# Reading a Protein Interface One Mutant at a Time

The target is a PilT protein domain protein from a Patescibacteria group bacterium, and the binder is a small helical protein of 87 residues.

Target sequence: MNRAIVDTNALVGFLVRGESALDYGLQKYDQLVVPTQVIFEAVYILGKEYGVDRGELVDLIVKVLRQDRIESERVIVLNTLLKYRDNRNLSLVDCYLWGLAQEMKCDILTADKKLAKHLLK

Starting design of the binder: MSRSRRGFSERVRELAESIAKKIERKMKKGGRNPNLVVLSQFFDVKDQGFTPDELRYLVDLLRELRKNSEKRESIDRLIAYLLRLAR

The two are predicted to dock like this:
Amino acid sequence: MNRAIVDTNALVGFLVRGESALDYGLQKYDQLVVPTQVIFEAVYILGKEYGVDRGELVDLIVKVLRQDRIESERVIVLNTLLKYRDNRNLSLVDCYLWGLAQEMKCDILTADKKLAKHLLK
Amino acid sequence: MSRSRRGFSERVRELAESIAKKIERKMKKGGRNPNLVVLSQFFDVKDQGFTPDELRYLVDLLRELRKNSEKRESIDRLIAYLLRLAR
């Protein structure tokens, strides 16, 4: 089984410009690994630099991550993205901390009162 | 059996029309990236698990619908993705 790691430029270029690096990668490799950091950077770039609506962006990225040959921290990242879509007051990082805390069954240590208010349940 | 073949053709035509409408509608207002809409439609089709021949039939219908579309480039991008899937 041969694998390649997808960088942010390849992911963003595929999503917004239809560039072929990711498609070519799927023809060449059995699995494409999309690191969590790359997914989050892509979300930031598409929201901030391309003005993509959060709901549209999350819905597409979720569809990509569910593809068989796309490898990721799927459970944590999907939960993060769905929390992010549904909670406009939370940053992506906040949603990731929530997803980690749920998976690890632990508290979040924070000085951010907004984060504490929305994530303590 | 012939009922299910007839029903399939109607369902694929309805799907093609829905796709064309979504591409037209979602791109009317500024701010949407056209490739995001195309990819969203592509993955929705891919996840339905059509055979290559079924995908080629969908492509034929999209080619007909693109003739009256102001978003021909976007429909052509979708067709390219679907033809690669149908290989």
């Amino acid at each position: 089984m041969n694998r390649a790691i997808v960088d942010t430029n390849a992911l963003v270029g595929f999503l917004v410009r239809g560039e072929s690096a990711l498609d070519y990668g799927l023809q060449k490799y059995d699995q494409l690994v999309v690191p969590t950091q790359v997914i989050f950077e892509a979300v930031y770039i598409l929201g901030k630099e391309y003005g993509v609506d959060r709901g549209e962006l999350v819905d597409l990225i979720v569809k990509v991550l569910r593809q068989d040959r796309i490898e990721s921290e799927r459970v944590i990242v999907l939960n993060t993205l769905l929390k992010y879509r549904d909670n406009r007051n939370l940053s992506l990082v906040d949603c990731y901390l929530w997803g980690l805390a749920q998976e690890m069954k632990c508290d979040i240590l924070t000085a951010d009162k907004k984060l504490a208010k929305h994530l303590l349940k | 059996m012939s009922r299910s073949r007839r029903g399939f053709s109607e369902r694929v035509r309805e799907l093609a029309e829905s796709i064309a409408k979504k591409i037209e509608r979602k791109m009317k207002k500024g701010g949407r990236n056209p490739n995001l809409v195309v990819l969203s439609q592509f993955f929705d089709v891919k996840d339905q698990g059509f055979t290559p021949d079924e995908l080629r039939y969908l492509v034929d219908l999209l080619r007909e619908l693109r003739k009256n579309s102001e978003k021909r480039e976007s429909i052509d991008r979708l067709i390219a993705y679907l033809l690669r899937l149908a290989r």

Every structure and every effect described here is computed: the outcomes come from an interface score given by a structure prediction model, and no experiment has confirmed them.

## 1. R77→E

This replacement swaps a positive side chain for a negative one on the binder's fifth helix. Predicted status of R77→E: affinity strongly diminished versus the current lead, which is still the starting design.

In the lead, the binder's R77 only grazes the target's R17. With E77, the model no longer settles on a trustworthy placement of the binder, so there is no new contact to read. Opposite charges should attract, so a glutamate near R17 might look sensible on paper. The lost contact is too slight to explain so large a drop. The lead stays as it was.

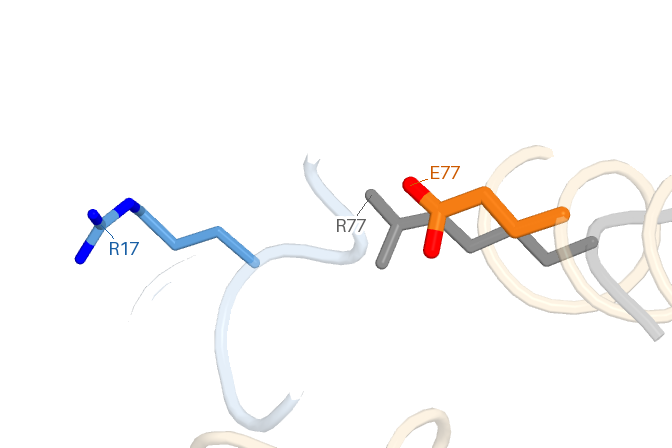
R77→E laid onto the starting design's pose, near the target's R17, with the old side chain in gray, the new one in orange and the target in blue. Here and below, any dashes link polar atoms that lie close in one sampled model; the text goes by what most predictions agree on, which may be fewer bonds.

## 2. K46→L

Here a charged lysine on the binder's third helix becomes a greasy leucine. As long as K46→L is included, the binder is predicted to underperform the current lead.

The binder's K46 hydrogen-bonds to the target's Q67. L46 cannot make that bond and merely brushes the same residue. Nearby, the binder's L36 gains a contact with the target's V16, but that does not make up the difference. The likely reason is polarity: Q67 is a polar partner, and leucine has nothing polar to offer it. K46 stays.

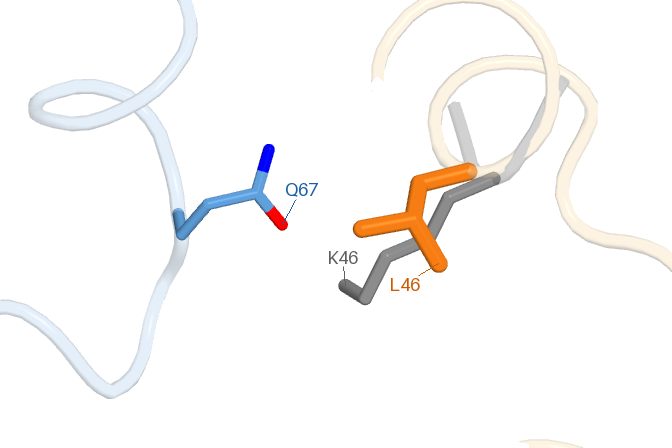
K46→L beside the target's Q67.

## 3. F43→E

This mutant puts a negative charge in place of an aromatic ring, again on the third helix. The F43→E variant shows much poorer predicted binding.

The binder's F43 touches more of the target than most of its neighbors do, lying against F14, L60, K63, V64 and Q67. With glutamate there, the model finds no placement it trusts. A plausible reading is that a small charged group cannot replace the ring's broad nonpolar contact, even with the positively charged K63 close by. The phenylalanine is kept.

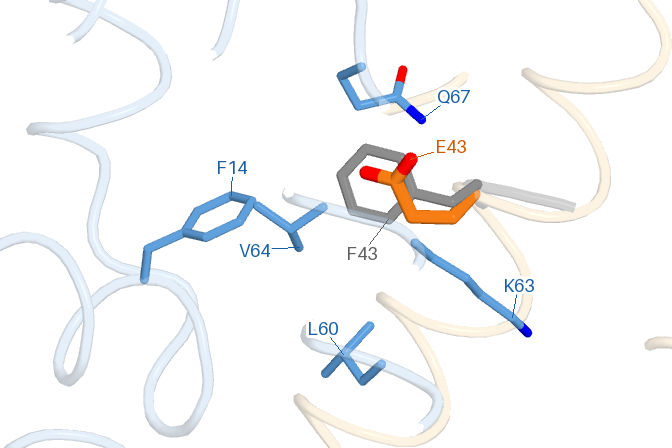
F43→E laid onto the starting design's pose, with the target's F14, L60, K63, V64 and Q67.

## 4. L36→E

One helical turn or so before K46's stretch of the third helix, a leucine becomes a glutamate. In simulations of the complex with the target, the L36→E variant binds far less favorably than the current lead.

The binder's L36 nestles against the target's L15, V52 and L60, all of them hydrophobic. The glutamate mutant has no reliable predicted pose. The probable cause is that a charged side chain is a poor match for a pocket lined with nonpolar ones. L36 remains in the lead.

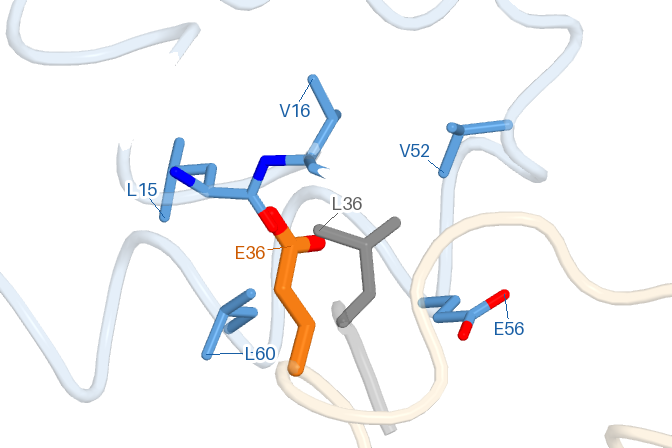
L36→E laid onto the starting design's pose, with the target's L15, V16, V52, E56 and L60.

## 5. N35→D

This is a change of nearly identical size: asparagine to aspartate, near the start of the third helix. Predicted status of N35→D: affinity greatly diminished versus the current lead.

In the lead, the side chain of the binder's N35 hydrogen-bonds to the backbone of the target's F14 and L15, and it also rests on V16. With D35, the predicted arrangement falls apart and no dependable contacts remain. Since the two side chains are so alike in size, the added negative charge and the loss of the amide are the likeliest culprits. N35 is kept.

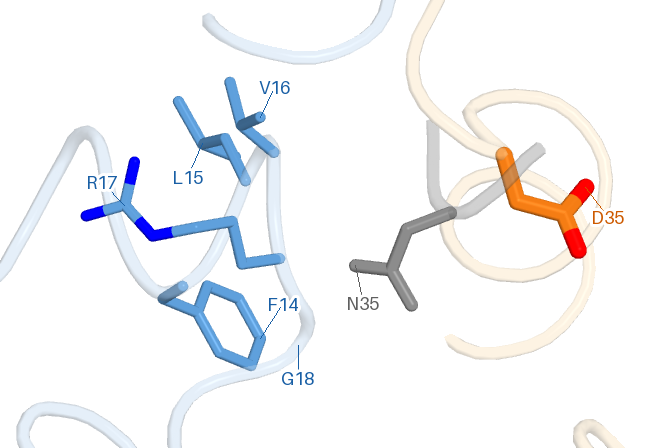
N35→D near the target's F14, L15, V16, R17 and G18.

## 6. R87→L

The last residue of the binder, in the loose tail after the fifth helix, changes from arginine to leucine. As long as R87→L is included, the binder is predicted to fall far behind the current lead.

This one is puzzling. The binder's R87 has no steady contact with the target, yet the model loses its confident placement when leucine takes over. The contacts do not explain it. The lead keeps its arginine.

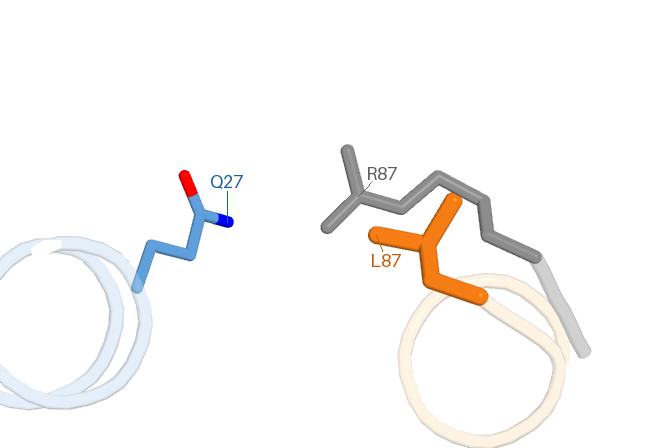
R87→L laid onto the starting design's pose, with the target's Q27.

## 7. D44→E

Aspartate becomes glutamate on the third helix: the same charge on a longer side chain. The D44→E variant shows poorer predicted binding.

The binder's D44 forms a salt bridge with the target's K63. E44 keeps the charge but only skims K63, and the surroundings suffer too: the binder's S40 loses its hydrogen bond to K63, F43 loses its contact with F14, and D47 loses its hydrogen bond to Q67. Charge alone is evidently not enough in this model; the extra length of glutamate probably fits less well. D44 stays.

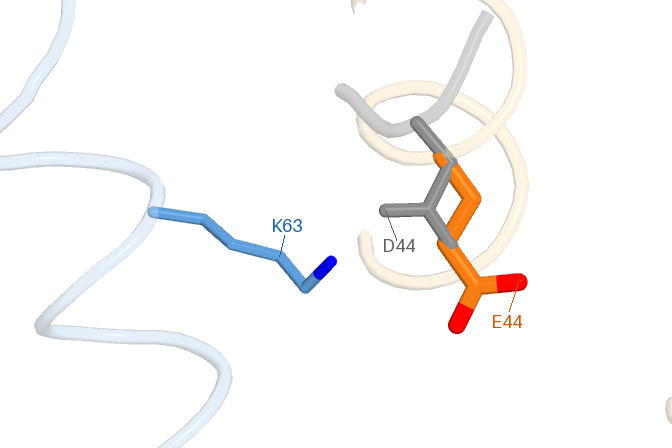
D44→E beside the target's K63.

## 8. L36→Q

Position 36 returns, this time with a polar but uncharged glutamine. In simulations of the complex with the target, the L36→Q variant binds far less favorably than the current lead.

The residue being replaced is still the leucine that sits against the target's L15, V52 and L60. As with glutamate, the glutamine mutant yields no pose the model stands behind. Because glutamine is neutral, charge cannot be the whole story; polarity itself appears to be unwelcome against these hydrophobic neighbors. L36 is retained.

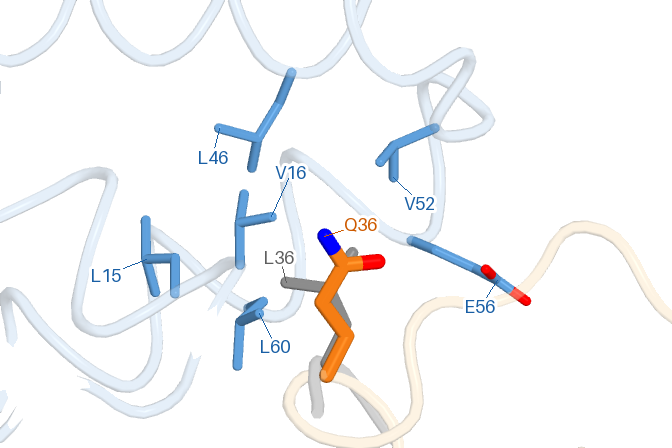
L36→Q near the target's L15, V16, L46, V52, E56 and L60.

## 9. L39→W

On the same helix, leucine gives way to tryptophan, the largest side chain available. Predicted status of L39→W: affinity sharply diminished versus the current lead.

The binder's L39 contacts the target's F14, L15 and L60. Tryptophan is also nonpolar, so the character of the contact might have survived, but the model cannot place this mutant with confidence. Size is the natural suspect: there may simply be no room for so bulky a group. The leucine stays for now.

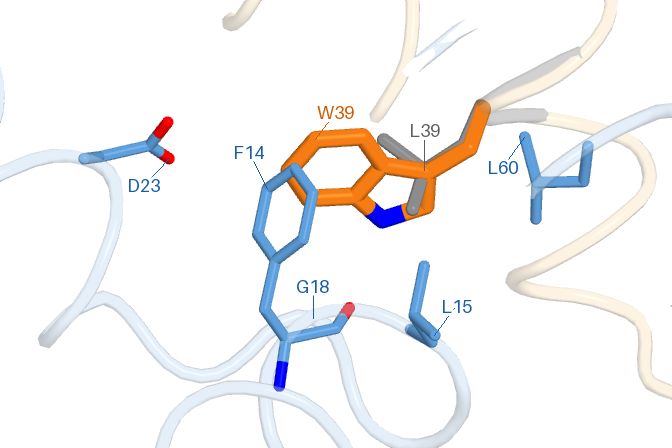
L39→W laid onto the starting design's pose, with the target's F14, L15, G18, D23 and L60.

## 10. G31→A

This replacement adds a single methyl group in the loop leading into the third helix. As long as G31→A is included, the binder is predicted to outbind the current lead.

The contacts give no obvious reason. The binder's G31 just touches the target's Y50 and G51, and A31 has no steady contact at all. Around it, the side chain of N33 gains a hydrogen bond to the backbone of Y50 but gives up its contact with V16, while R32 loses its salt bridge with the target's E56. That is hardly a clear net gain, so the cause remains open. G31→A is carried forward, and the mutant becomes the current lead.

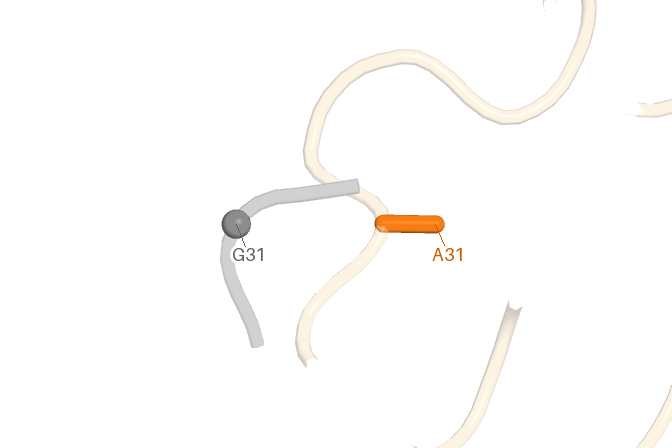
G31→A with the old binder laid onto the new pose; no target residue is close enough to be drawn.

## 11. L39→A

Position 39 comes up again, now with a side chain much smaller than leucine, tested on top of G31→A. The L39→A variant shows better predicted binding.

A39 still rests on the target's F14 and L15 but no longer reaches L60. Nearby contacts rearrange. The binder's R32 regains its salt bridge with E56, and the side chains of N33 and N35 now hydrogen-bond to the backbone of V16, in exchange for N33's earlier bond to Y50 and N35's to F14 and L15. One reading is that a smaller residue here lets the binder settle more comfortably, which would also fit the poor showing of tryptophan. L39→A is carried forward, so the lead now holds both A31 and A39.

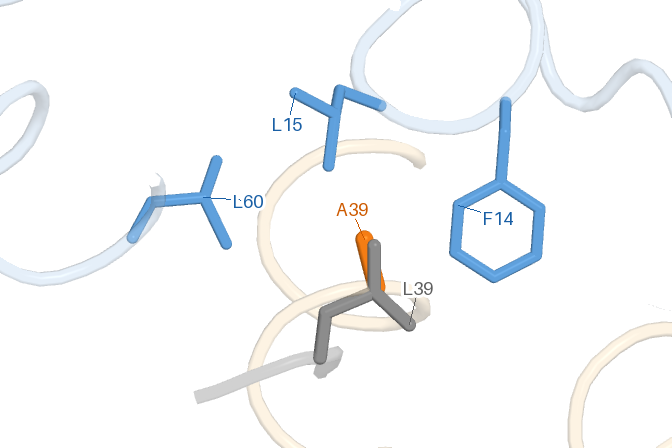
L39→A near the target's F14, L15 and L60.

## 12. F43→S

Phenylalanine 43 is now swapped for serine, which is small, polar and uncharged. In simulations of the complex with the target, the F43→S variant binds far less favorably than the current lead.

In this lead, the binder's F43 leans on the target's F14, V64 and Q67. Without the ring, the model again has no placement it trusts. Glutamate failed here too, so a negative charge is not needed to cause the damage; losing the large nonpolar surface is the more likely common cause. F43 stays.

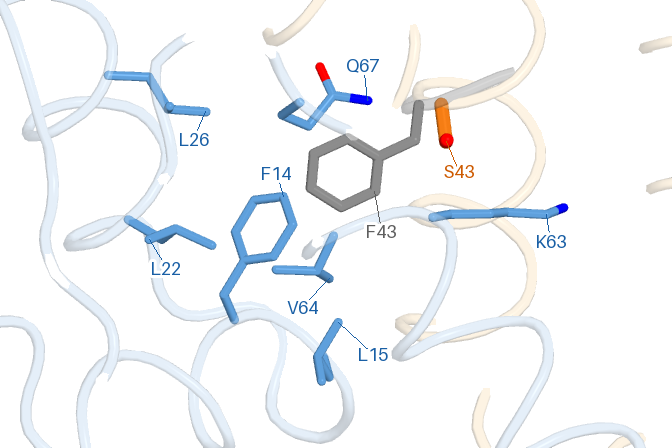
F43→S laid onto the current lead's pose, with the target's F14, L15, L22, L26, K63, V64 and Q67.

## 13. R84→I

On the fifth helix, a charged arginine becomes a branched, nonpolar isoleucine. Predicted status of R84→I: affinity about retained from the current lead.

The binder's R84 pairs with the target's D23 in a salt bridge and also lies against Y24 and Q27. I84 gives up the salt bridge and the contact with Q27, but it sits against D23 and Y24. Elsewhere, R32 loses its salt bridge with E56, and the hydrogen bonds of N33 and N35 move from the backbone of V16 to that of Y50 and F14, respectively. Nonpolar contact may offset the lost charge pairing. With no clear gain, the lead keeps R84.

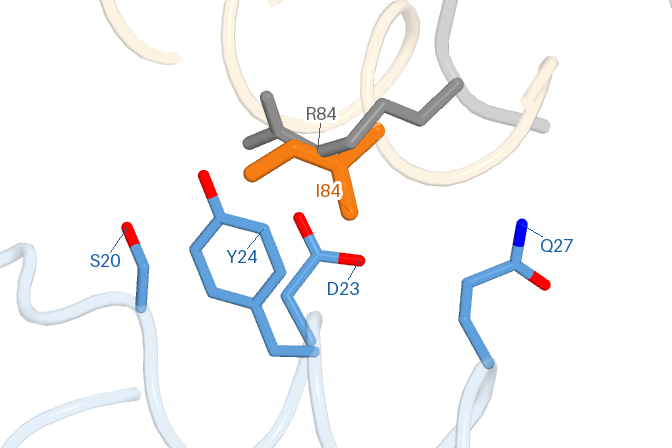
R84→I near the target's S20, D23, Y24 and Q27.

## 14. L36→M

Position 36 now receives methionine, which is nonpolar like leucine but more flexible. As long as L36→M is included, the binder is predicted to track the current lead closely.

In this lead, the binder's L36 touches the target's V16 and V52. M36 keeps both, adds L60, and its backbone bonds to the backbone of L15. Other changes roughly cancel: Y81 gains a hydrogen bond to the backbone of G18, for example, while R77 loses its own. The nonpolar character is preserved, which probably explains why this mutant holds up where glutamate and glutamine did not. The lead is unchanged.

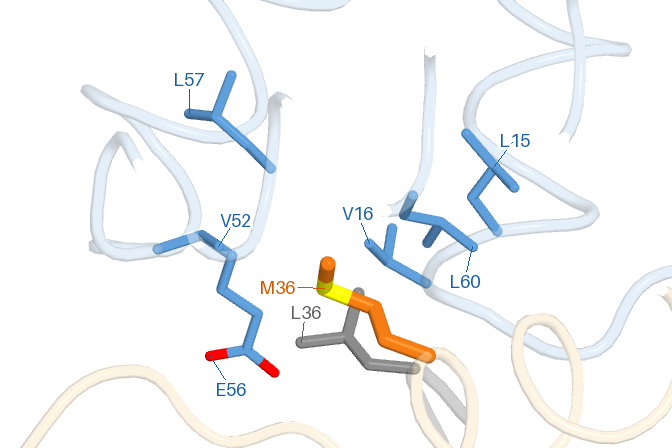
L36→M near the target's L15, V16, V52, E56, L57 and L60.

## 15. F42→K

A second phenylalanine on the third helix, next door to F43, becomes a lysine. The F42→K variant shows much poorer predicted binding.

The contacts alone would not suggest this. The binder's F42 lies against the target's F14; K42 still does, and it adds a salt bridge with D23. The mutant does lose R32's salt bridge with E56 and the hydrogen bonds of N33 and N35 to the backbone of V16, yet R84→I lost the same three and held level. A tentative explanation is that the new charge does not repay the loss of an aromatic ring beside F14. F42 is kept.

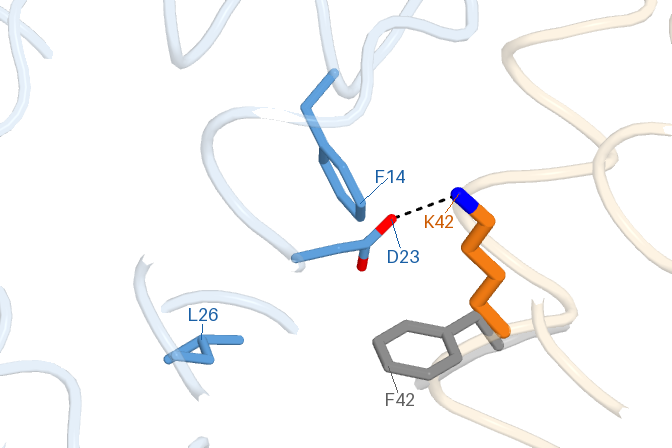
F42→K near the target's F14, D23 and L26.

## 16. R87→A

The binder's final residue is changed again, from arginine to alanine. In simulations of the complex with the target, the R87→A variant binds about as favorably as the current lead.

Neither R87 nor A87 has a steady contact with the target. R84 gains a contact with D23, and R32 loses its salt bridge with E56. So, in this lead at least, the arginine seems dispensable. Leucine's poor result came in the earlier starting design and remains unexplained. The lead does not change.

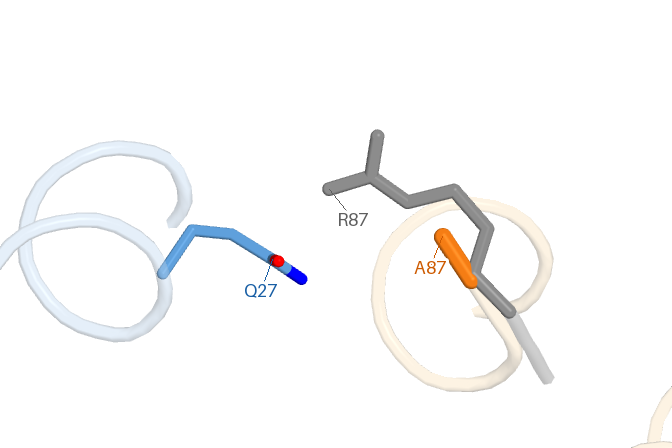
R87→A with the target's Q27.

## 17. L36→Y

Leucine 36 is replaced by tyrosine, which is bulkier, aromatic and partly polar. Predicted status of L36→Y: affinity diminished versus the current lead.

Y36 keeps the contact with the target's V52 and gains several others: it touches and hydrogen-bonds to E56, and its backbone bonds to that of L15. It loses V16, however, and R32 gives up its salt bridge with E56 while the binder's K26 forms one instead. More contacts do not mean a better prediction here. Tyrosine's size and polar group probably suit this spot less well than a compact nonpolar side chain. L36 stays.

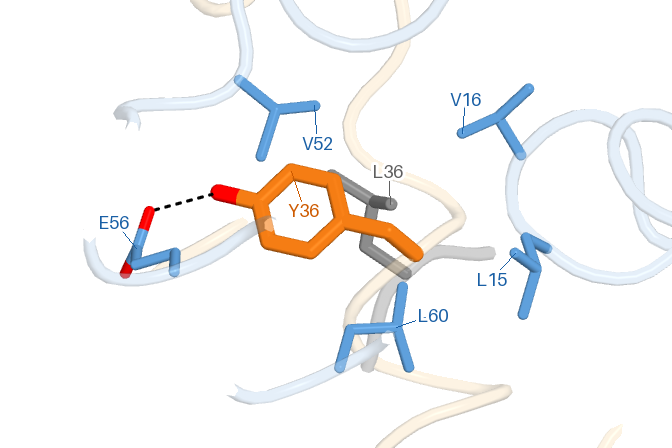
L36→Y near the target's L15, V16, V52, E56 and L60.

## 18. L85→V

On the fifth helix, leucine becomes the slightly smaller valine. As long as L85→V is included, the binder is predicted to stay about level with the current lead.

The binder's L85 has no steady contact with the target, and V85 manages only a faint touch on D23 and L26. F42 gains a contact with L26, while K46 loses its hydrogen bond to Q67. Such a small change between two nonpolar residues, away from the main contacts, would not be expected to matter much. The lead is left alone.

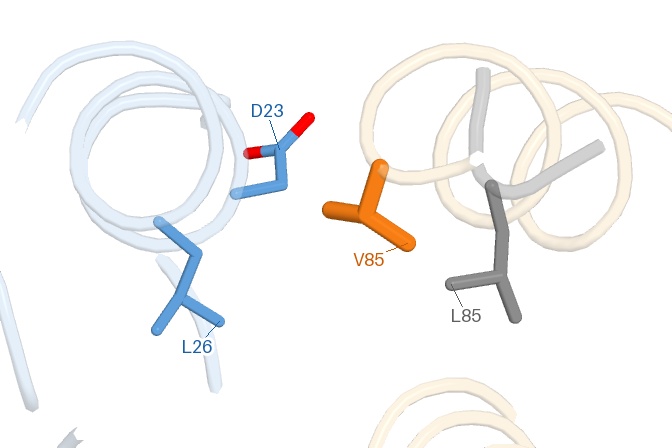
L85→V near the target's D23 and L26.

## 19. Q48→V

Toward the end of the third helix, a polar glutamine becomes a nonpolar valine. The Q48→V variant shows far poorer predicted binding.

The binder's Q48 has no steady contact with the target, so nothing at the interface accounts for the loss. The model simply stops giving a pose it trusts. Q48 remains.

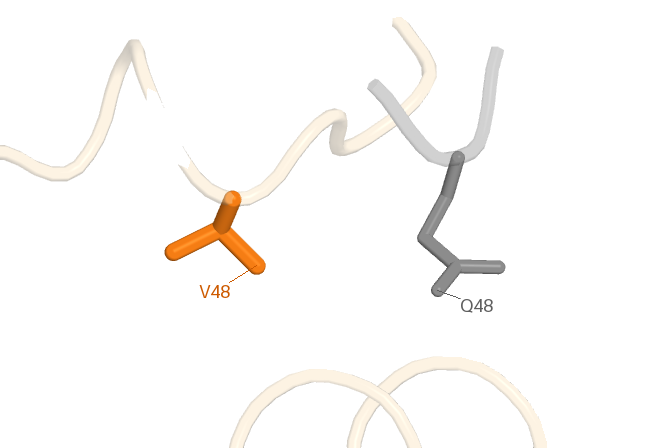
Q48→V laid onto the current lead's pose; no target residue is close enough to be drawn.

## The design that comes out ahead

The overall best is the mutant carrying G31→A and L39→A. Its predicted binding is far better than that of the starting design, and the predicted interface is confident.

Final binder sequence: MSRSRRGFSERVRELAESIAKKIERKMKKGARNPNLVVASQFFDVKDQGFTPDELRYLVDLLRELRKNSEKRESIDRLIAYLLRLAR

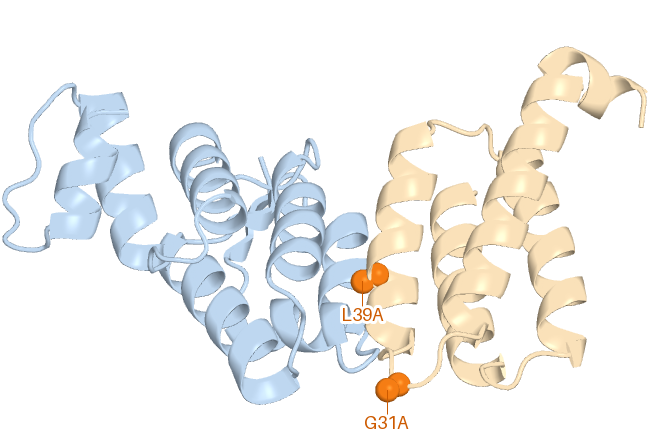
The whole final complex, with the target in pale blue, the binder in pale orange, and the changed side chains at positions 31 and 39 as orange spheres.

## What this target wants from a binder

The predictions favor a third helix that offers the target a nonpolar face with polar groups around it. F43 is central: both glutamate and serine in its place cost a great deal, so a large aromatic residue looks best among those tried. F42 also appears to need its ring, though only lysine has been tested there. Position 36 calls for a nonpolar side chain of moderate size. Leucine and methionine do about equally well, tyrosine is worse, and glutamate and glutamine are far worse.

Position 39 favors something small. Alanine improves on leucine, while tryptophan does badly, although those two were tested in different leads. Alanine at position 31 also helps, for reasons the contacts do not reveal.

Around this face, specific polar partners matter. The predictions favor asparagine at 35, reaching the target's backbone; aspartate at 44, facing K63; and lysine at 46, facing Q67. Even aspartate for N35, or glutamate for D44, is costly. On the fifth helix, R84 pairs with D23, but isoleucine serves about as well, so that salt bridge seems optional.

What to avoid, then, is charge or polarity in place of the core nonpolar residues, excess bulk at 39, and a negative charge at 77. Caution is also due at positions without steady contact: Q48→V and R87→L both fare very poorly, yet R87→A does not. A residue that never steadily touches the target can still matter to the prediction, and a count of contacts is no substitute for testing the change.